Interviewer: The target is an acylphosphatase from Bacteroidota: MKKTISIFVSGKVQGVCYRQSTKSRAIEFGITGFVQNLKNGNVHIIATGTDLQLSQLIEWCRHGPDAAIVQNVEVTEIPLQEFDSFKIIRF

The starting nanobody is: EVQLVESGGGVVQPGGSLRLSCAASGFNFSEYMLHWVRQAPGKGPEWVSSIFGDEEITLYADSVKGRFTISRDNSKNTLYLQMNSLRPEDTALYYCARTDDFEAFILGGPRGFDYSSQGTLVTVSS

A model of the two together, with the target as the first chain:
Amino acid sequence: MKKTISIFVSGKVQGVCYRQSTKSRAIEFGITGFVQNLKNGNVHIIATGTDLQLSQLIEWCRHGPDAAIVQNVEVTEIPLQEFDSFKIIRF
Amino acid sequence: EVQLVESGGGVVQPGGSLRLSCAASGFNFSEYMLHWVRQAPGKGPEWVSSIFGDEEITLYADSVKGRFTISRDNSKNTLYLQMNSLRPEDTALYYCARTDDFEAFILGGPRGFDYSSQGTLVTVSS
Repeated sequence: MKKTISIFVSGKVQGVCYRQSTKSRAIEFGITGFVQNLKNGNVHIIATGTDLQLSQLIEWCRHGPDAAIVQNVEVTEIPLQEFDSFKIIRF
Repeated sequence: EVQLVESGGGVVQPGGSLRLSCAASGFNFSEYMLHWVRQAPGKGPEWVSSIFGDEEITLYADSVKGRFTISRDNSKNTLYLQMNSLRPEDTALYYCARTDDFEAFILGGPRGFDYSSQGTLVTVSS
């Protein structure tokens, strides 16, 4: 049973390959959705998958790529959305 | 000056269709996420649908999935909402909104909008 979550990641998370690494991990886990940089410095992810798949992504987000310094990961469930891939998008 | 001006509201019978438009000016339209929000009489605002600047990524509330279609034409600075299979429960004041603080929108709902239009009334009744 799939669900959709919104993830906001704060810290030193832009300019450190966070979006590209997120895309790679999402594809590896079988997750669809998107990731983007926000003007406020955060990274935002919308992800659709099973509970197990999403838990794997959330746990990865707490650490991020080596250059990132993650301060907070805020997860909110939103109404189910369907995507055909996982993309890096612009706002 | 940022302006959002909607049109297309009216009275329709159940099962009917309406198309709402929202003309935008005063900002770089393609760089903003845009939304439709509705407010039924005596109720709080309800998010309806959102569309990203690339014209492809759309989000819908469960109550309108399969019946409403959000779209935008960045060359015309115009946002649209095609409403099909309308029900009496869709009766509301509909307005468009934009956000520059997507985090506030996700966490707080309609409070995350920096500009909103005044609204156009849609009444679905026999």

Designer: Every structure here is a model of the complex, and every binding outcome is a prediction rather than a measurement.

Interviewer: Numbering each chain sequentially, with no antibody scheme, what does L59N/I106H do to the nanobody?

Designer: Predicted binding is weaker, so the starting sequence remains the template, the best design so far and the base for further mutations. Binder L59 originally rests against target Q81, and binder I106 against target F8. The mutant cannot be placed reliably on the target. Polar replacements may spoil that packing, though neither can be blamed alone.

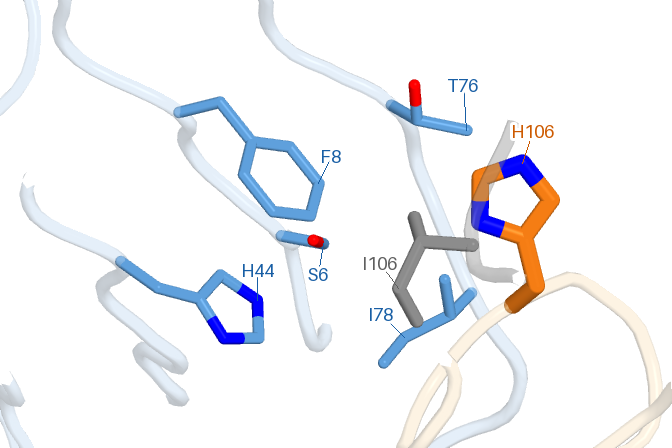
Binder I106H is shown with target S6, F8 and H44, the old side chain in gray, the new in orange and target residues in blue. The close-ups each come from a single predicted structure, whose polar contacts are dashed; the text counts only contacts that most of the models share.

Interviewer: What about E31M/Y32Q/L59T/I106S?

Designer: This is also predicted to impair binding. In the template, binder E31 only grazes target F91 and binder Y32 has no regular partner, while the other two positions meet target Q81 and F8. Losing the hydrophobic side chains at binder 59 and 106 is again a plausible cause, but there is no dependable model of the mutant complex.

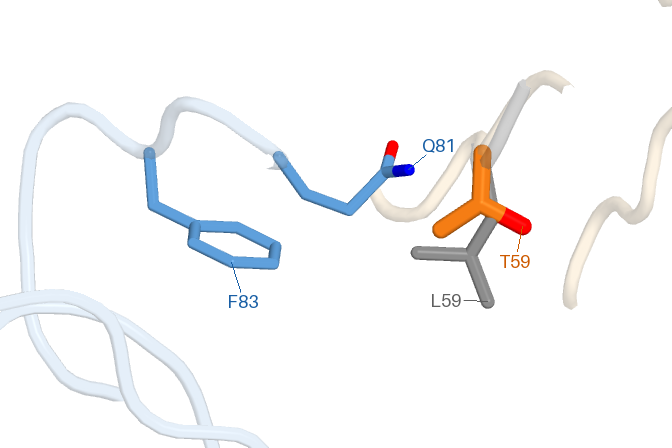
Binder L59T is overlaid on the earlier pose beside target Q81 and F83.

Interviewer: How does F102L/A104K fare?

Designer: Predicted affinity increases, and this becomes the template. Binder L102 keeps the phenylalanine's contacts with target L38 and H44 but gives up target F91. Binder 104 makes no lasting contact as either residue, while binder L107 now meets target E74. Leucine may let the loop settle better against the target's strands, although its effect is not separated from the lysine's.

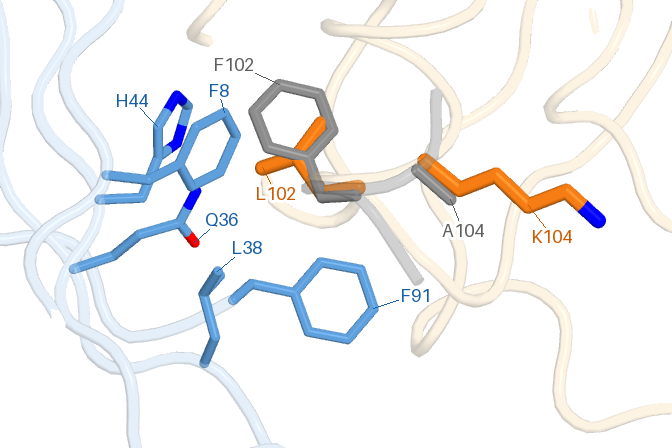
Binder F102L/A104K appears with target F8, L38, H44 and F91.

Interviewer: And L107W on its own?

Designer: It is predicted to be tolerated, with about the same result, so the template keeps leucine. Tryptophan lies against target I78 instead of E74. Target F8 loses binder I106 but gains binder L102, and binder I57 picks up target I89. These exchanges may roughly cancel.

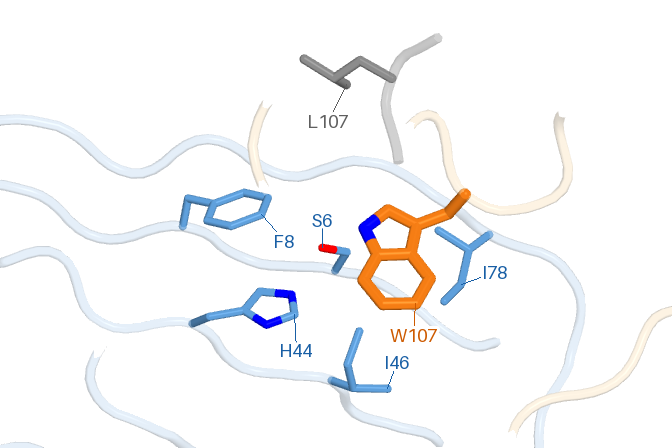
Binder L107W is drawn in the new pose with target F8, H44, I46 and I78.

Interviewer: What happens with G53M/L102H?

Designer: It scores far below the template. Binder G53 sits just within reach of target F91, and binder L102 leans on target L38 and H44. No trustworthy arrangement emerges for the mutant. Methionine might crowd a place suited to glycine, or histidine might be too polar for the leucine's patch.

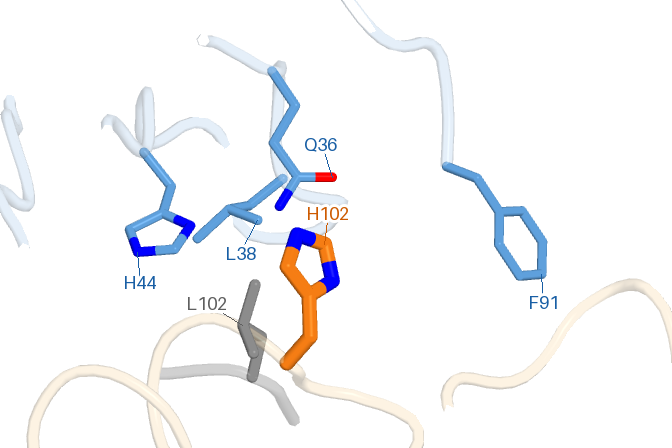
Binder L102H is superimposed on the earlier pose near target Q36, L38, H44 and F91.

Interviewer: How about E56S/D100E/L102F/E103R?

Designer: Predicted affinity decreases, and the template stands. The mutations remove binder E56's salt bridge to target K87 and binder E103's hydrogen bonds to target N40 and N42. They also restore phenylalanine at binder 102 and lengthen binder D100, which has no consistent contact. With the mutant's placement uncertain, the contacts cannot say which change matters.

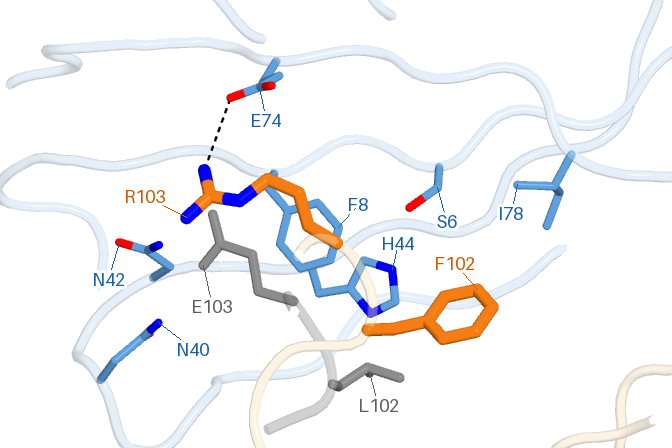
Binder E103R and L102F are shown with target F8, N40, N42, H44 and E74.

Interviewer: What does I57V/E103R give?

Designer: Predicted binding is stronger, and both mutations are carried forward. Binder E103 sits near target E74, putting two negative charges together. Arginine gives up the hydrogen bonds to target N40 and N42 but forms a salt bridge with target E74 while still lying against target F8. Binder V57 keeps target F34 and adds I89.

Binder L102 also gains target F8, and binder I106 gains target S6 and T76, while binder F52 and L107 lose target I89 and E74, respectively. Turning repulsion into attraction is a likely contribution, but it is not isolated, and the previous design shows that E103R does not guarantee a gain.

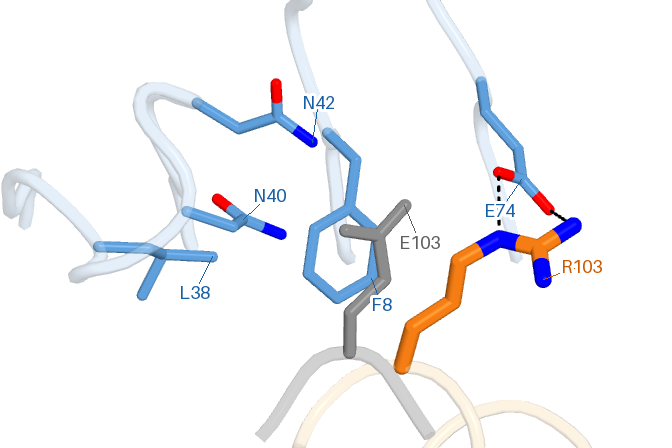
Binder E103R is seen among target F8, N40, N42 and E74.

Interviewer: Where does V57S/L59I/R103Y/L107I land?

Designer: Far below the template, with no reliable bound arrangement. Tyrosine cannot reproduce binder R103's salt bridge to target E74, and serine offers less nonpolar surface to target F34 and I89. The isoleucines also move the branch point of side chains that meet target Q81 and T76. Any of these could contribute.

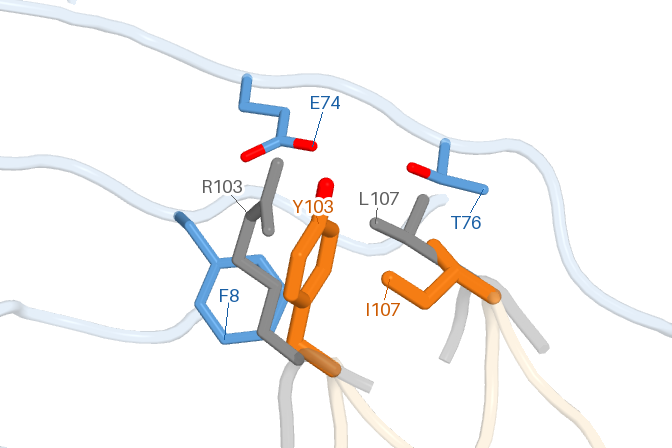
Binder R103Y and L107I are overlaid on the earlier pose with target F8, E74 and T76.

Interviewer: What comes of D54E/E56G/G112Y/F113I?

Designer: The set is predicted to improve binding and joins the template. Binder D54 lies against target I89 and F91, whereas binder E54 forms a hydrogen bond with target R90, backbone to backbone. Glycine at binder 56 drops the salt bridge to target K87, and binder I106 loses target I78. Binder 112 and 113 have no stable target contact before or after. A more flexible loop may allow the backbone pairing, but no single mutation can take the credit.

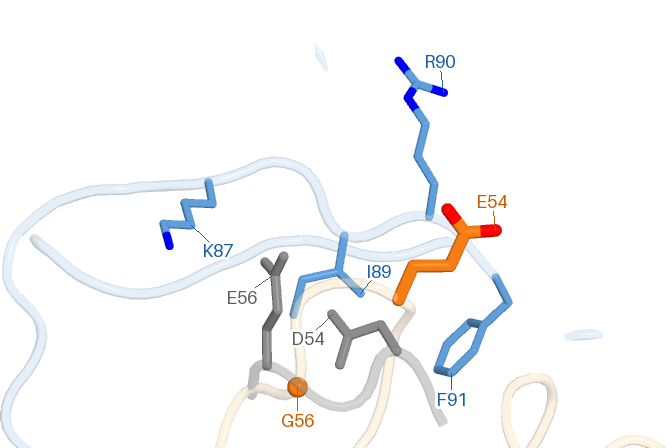
Binder D54E and E56G appear beside target K87, I89, R90 and F91.

Interviewer: And F52T/V57W/L59H/L102A?

Designer: That is predicted to be highly damaging. In the template, binder F52 and V57 share target F34 and I89, binder L59 meets target Q81 and F83, and binder L102 meets target F8 and H44. Shrinking two of these side chains, enlarging one and making another polar probably disrupts the fit, though the mutant complex is too uncertain to show how.

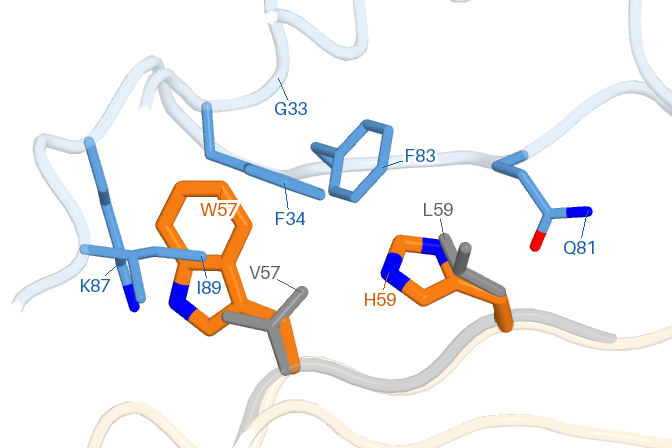
Binder L59H and V57W are placed on the earlier pose with target F34, Q81, F83 and I89.

Interviewer: What is the result for Y32Q/E54M/L102W/R103V?

Designer: Predicted affinity decreases sharply. Binder Q32 loses the tyrosine's hydrogen bond to target K39, while binder M54 retains the backbone bond to target R90. Binder W102 leaves target F8 and spans H44, I46 and I78. Binder V103 meets target S6 instead of F8 and E74, and binder I106 loses target S6, F8 and T76. Binder L107 gains target I78, but that seems poor compensation for the salt bridge and the packing around target F8.

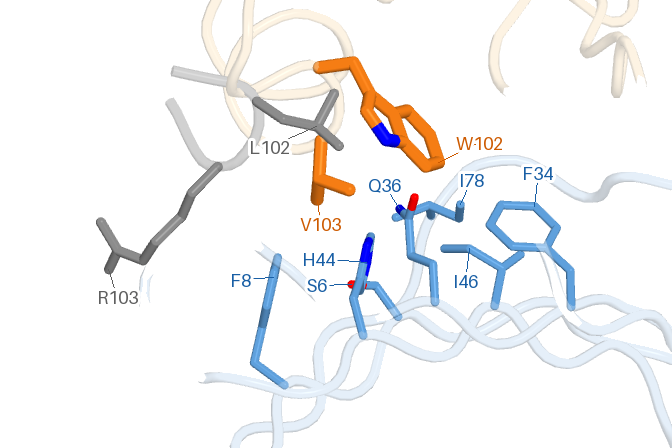
Binder L102W and R103V are drawn in the new pose with target S6, F8, H44, I46 and I78.

Interviewer: What does L107F do alone?

Designer: Predicted binding is much weaker, so leucine stays. The phenylalanine trades target E74 and T76 for I78, and binder I106 comes away from target S6, F8 and T76. A new salt bridge from binder E31 to target K39 does not make up for it. Size alone is no explanation, since tryptophan is tolerated in an earlier template. Perhaps the loop, now carrying R103, depends more on the contacts that an aromatic ring displaces.

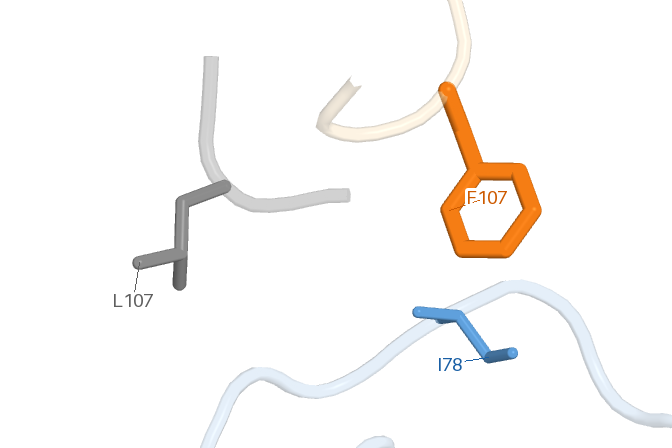
Binder L107F is shown in the new pose next to target I78.

Interviewer: And E54I?

Designer: Predicted affinity is essentially unchanged, and the template keeps glutamate. Isoleucine preserves the backbone hydrogen bond to target R90 and adds packing against target R90 and F91, to no clear benefit. That suggests binder 54 does not need its negative charge.

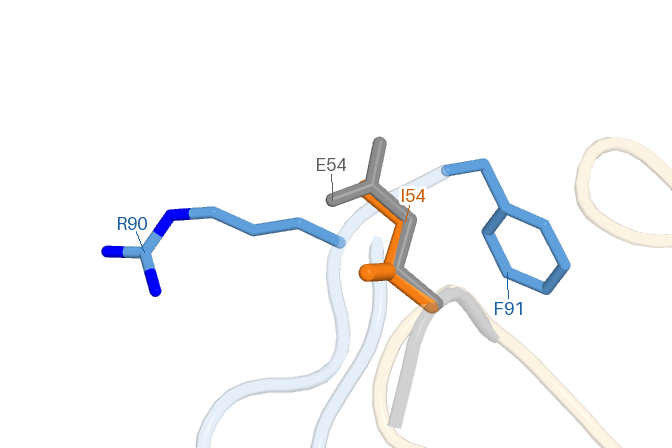
Binder E54I appears alongside target R90 and F91.

Interviewer: How does Y32A/F52E/G53L/I106V compare?

Designer: It is predicted to impair binding severely, and its position on the target is unresolved. Alanine cannot make binder Y32's side-chain hydrogen bond to target K39. Glutamate brings a charge to the hydrophobic patch of target F34, I89 and F91, leucine adds bulk next door, and valine shortens the reach toward target S6, F8 and T76. Each is a possible cost.

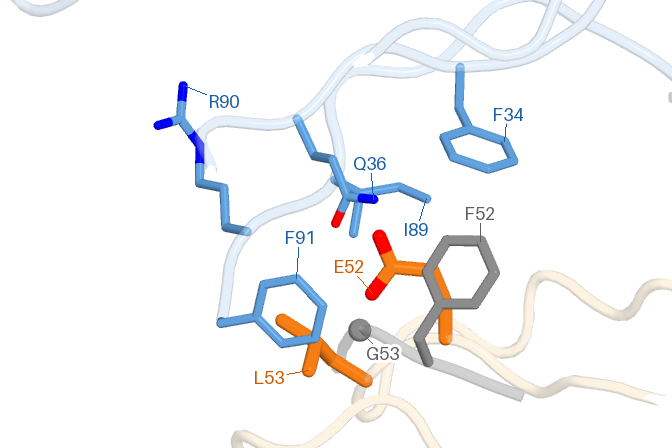
Binder F52E and G53L are superimposed on the earlier pose near target F34, I89, R90 and F91.

Interviewer: What about E55P/R103L?

Designer: Predicted binding is far weaker. Binder L103 still touches target F8 but cannot form the salt bridge with target E74. Binder 55 only brushes the target as either residue. The nanobody shifts, its L102 losing target F8 and H44 and its I106 losing target S6, although binder G56 gains a backbone hydrogen bond to target K87 and binder V57 reaches target F83. The missing charge, proline's rigidity or both could be responsible.

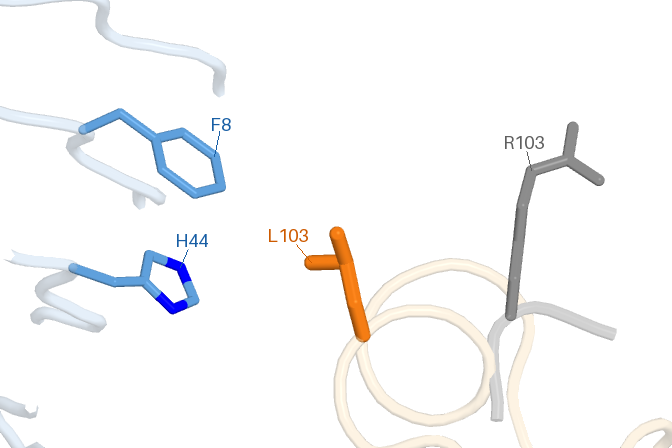
Binder R103L is drawn in the new pose with target F8 and H44.

Interviewer: What does T58A do?

Designer: It is predicted to be advantageous and enters the template. Binder 58 has only glancing contact, with target Q81 as threonine and with target Q81 and F83 as alanine. Elsewhere, binder V57 gains target F83 and binder E31 forms a salt bridge with target K39. The benefit belongs to this mutation but looks indirect, perhaps because the smaller side chain lets its neighbors sit closer.

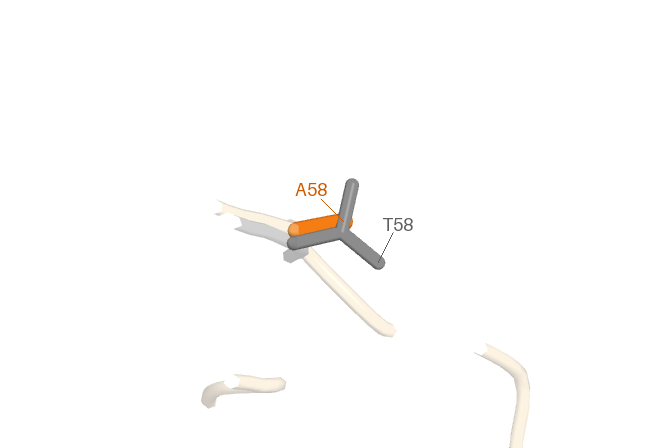
Binder T58A is shown with no target residue near enough to draw.

Interviewer: How does F52L/R111E turn out?

Designer: Predicted affinity falls steeply. Binder L52 still meets target F34, and binder 111 has no persistent target contact with either charge. The losses lie elsewhere: binder L102 leaves target F8, and binder I106 leaves target S6 and F8. Contacts at the mutated positions do not explain this, though either change might alter how that loop is held.

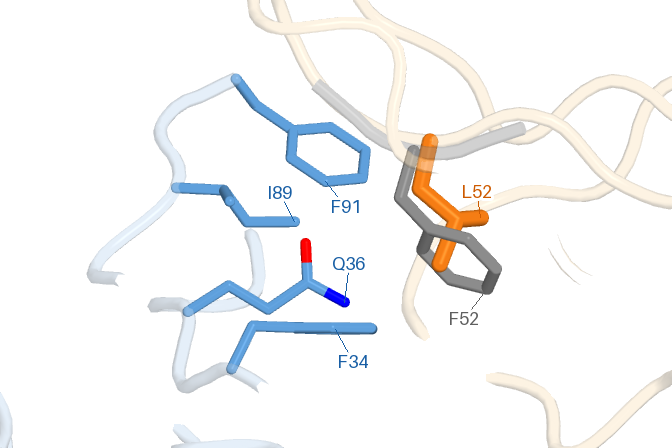
Binder F52L is seen with target F34, Q36, I89 and F91.

Interviewer: And D100E/F105I?

Designer: It scores far below the template. Neither original residue has a steady partner on the target. Binder E100 merely skims target F8, L38 and K39, and binder I105 stays unengaged. Yet binder L102 and R103 both lose target F8, with R103 gaining target T76, and binder I106 exchanges target S6 for I78 and P79. The mutated positions may help shape the loop that presents these side chains.

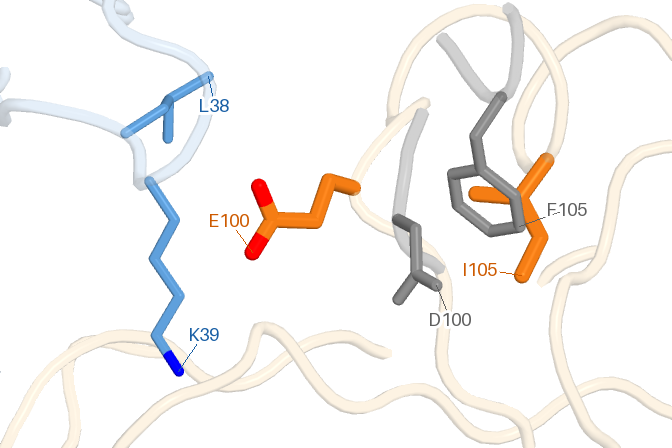
Binder D100E/F105I appears in the new pose with target L38 and K39.

Interviewer: Which design is best overall?

Designer: The one carrying D54E/E56G/I57V/T58A/F102L/E103R/A104K/G112Y/F113I. Its predicted binding is far stronger than the starting nanobody's, and its interface is modeled with confidence.

Its sequence is: EVQLVESGGGVVQPGGSLRLSCAASGFNFSEYMLHWVRQAPGKGPEWVSSIFGEEGVALYADSVKGRFTISRDNSKNTLYLQMNSLRPEDTALYYCARTDDLRKFILGGPRYIDYSSQGTLVTVSS

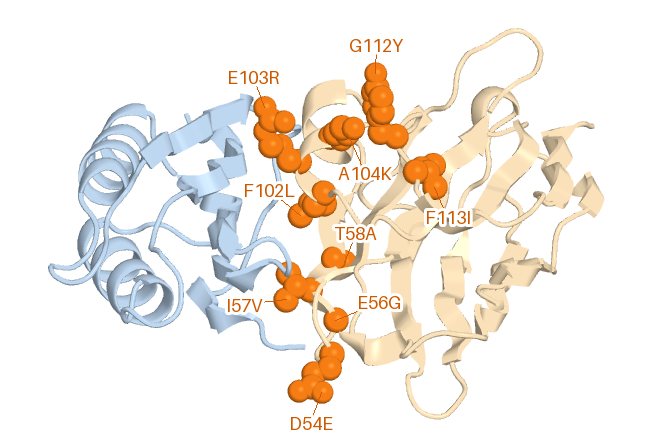
The whole final complex shows the target in pale blue and the binder in pale orange, with side chains that differ from the start as orange spheres.

Interviewer: So what does this target want from a binder?

Designer: The predictions favor close packing around target F8, supplied by aliphatic binder L102 and I106 together with R103, whose positive charge pairs with target E74. Leucine at binder 107 covers target E74 and T76. On a second patch they favor hydrophobic side chains: binder F52 against target F34, binder V57 against target F34, F83 and I89, and binder L59 against target Q81 and F83, with a small alanine at binder 58.

Around these, binder E31 and Y32 meet target K39. Binder M33 rests on target F91, and binder Y60 and K65 make hydrogen bonds with target Q81 and L80, though no mutation tests those three. Binder 54 accepts either glutamate or isoleucine.

The predictions disfavor an aromatic ring at binder 107 in the form of L107F on the R103 background. They also disfavor combinations that put polar residues at binder 52, 57, 59, 102 or 106, replace R103 with a neutral residue, or pull the binder's loop away from target F8, even through positions that hardly contact the target.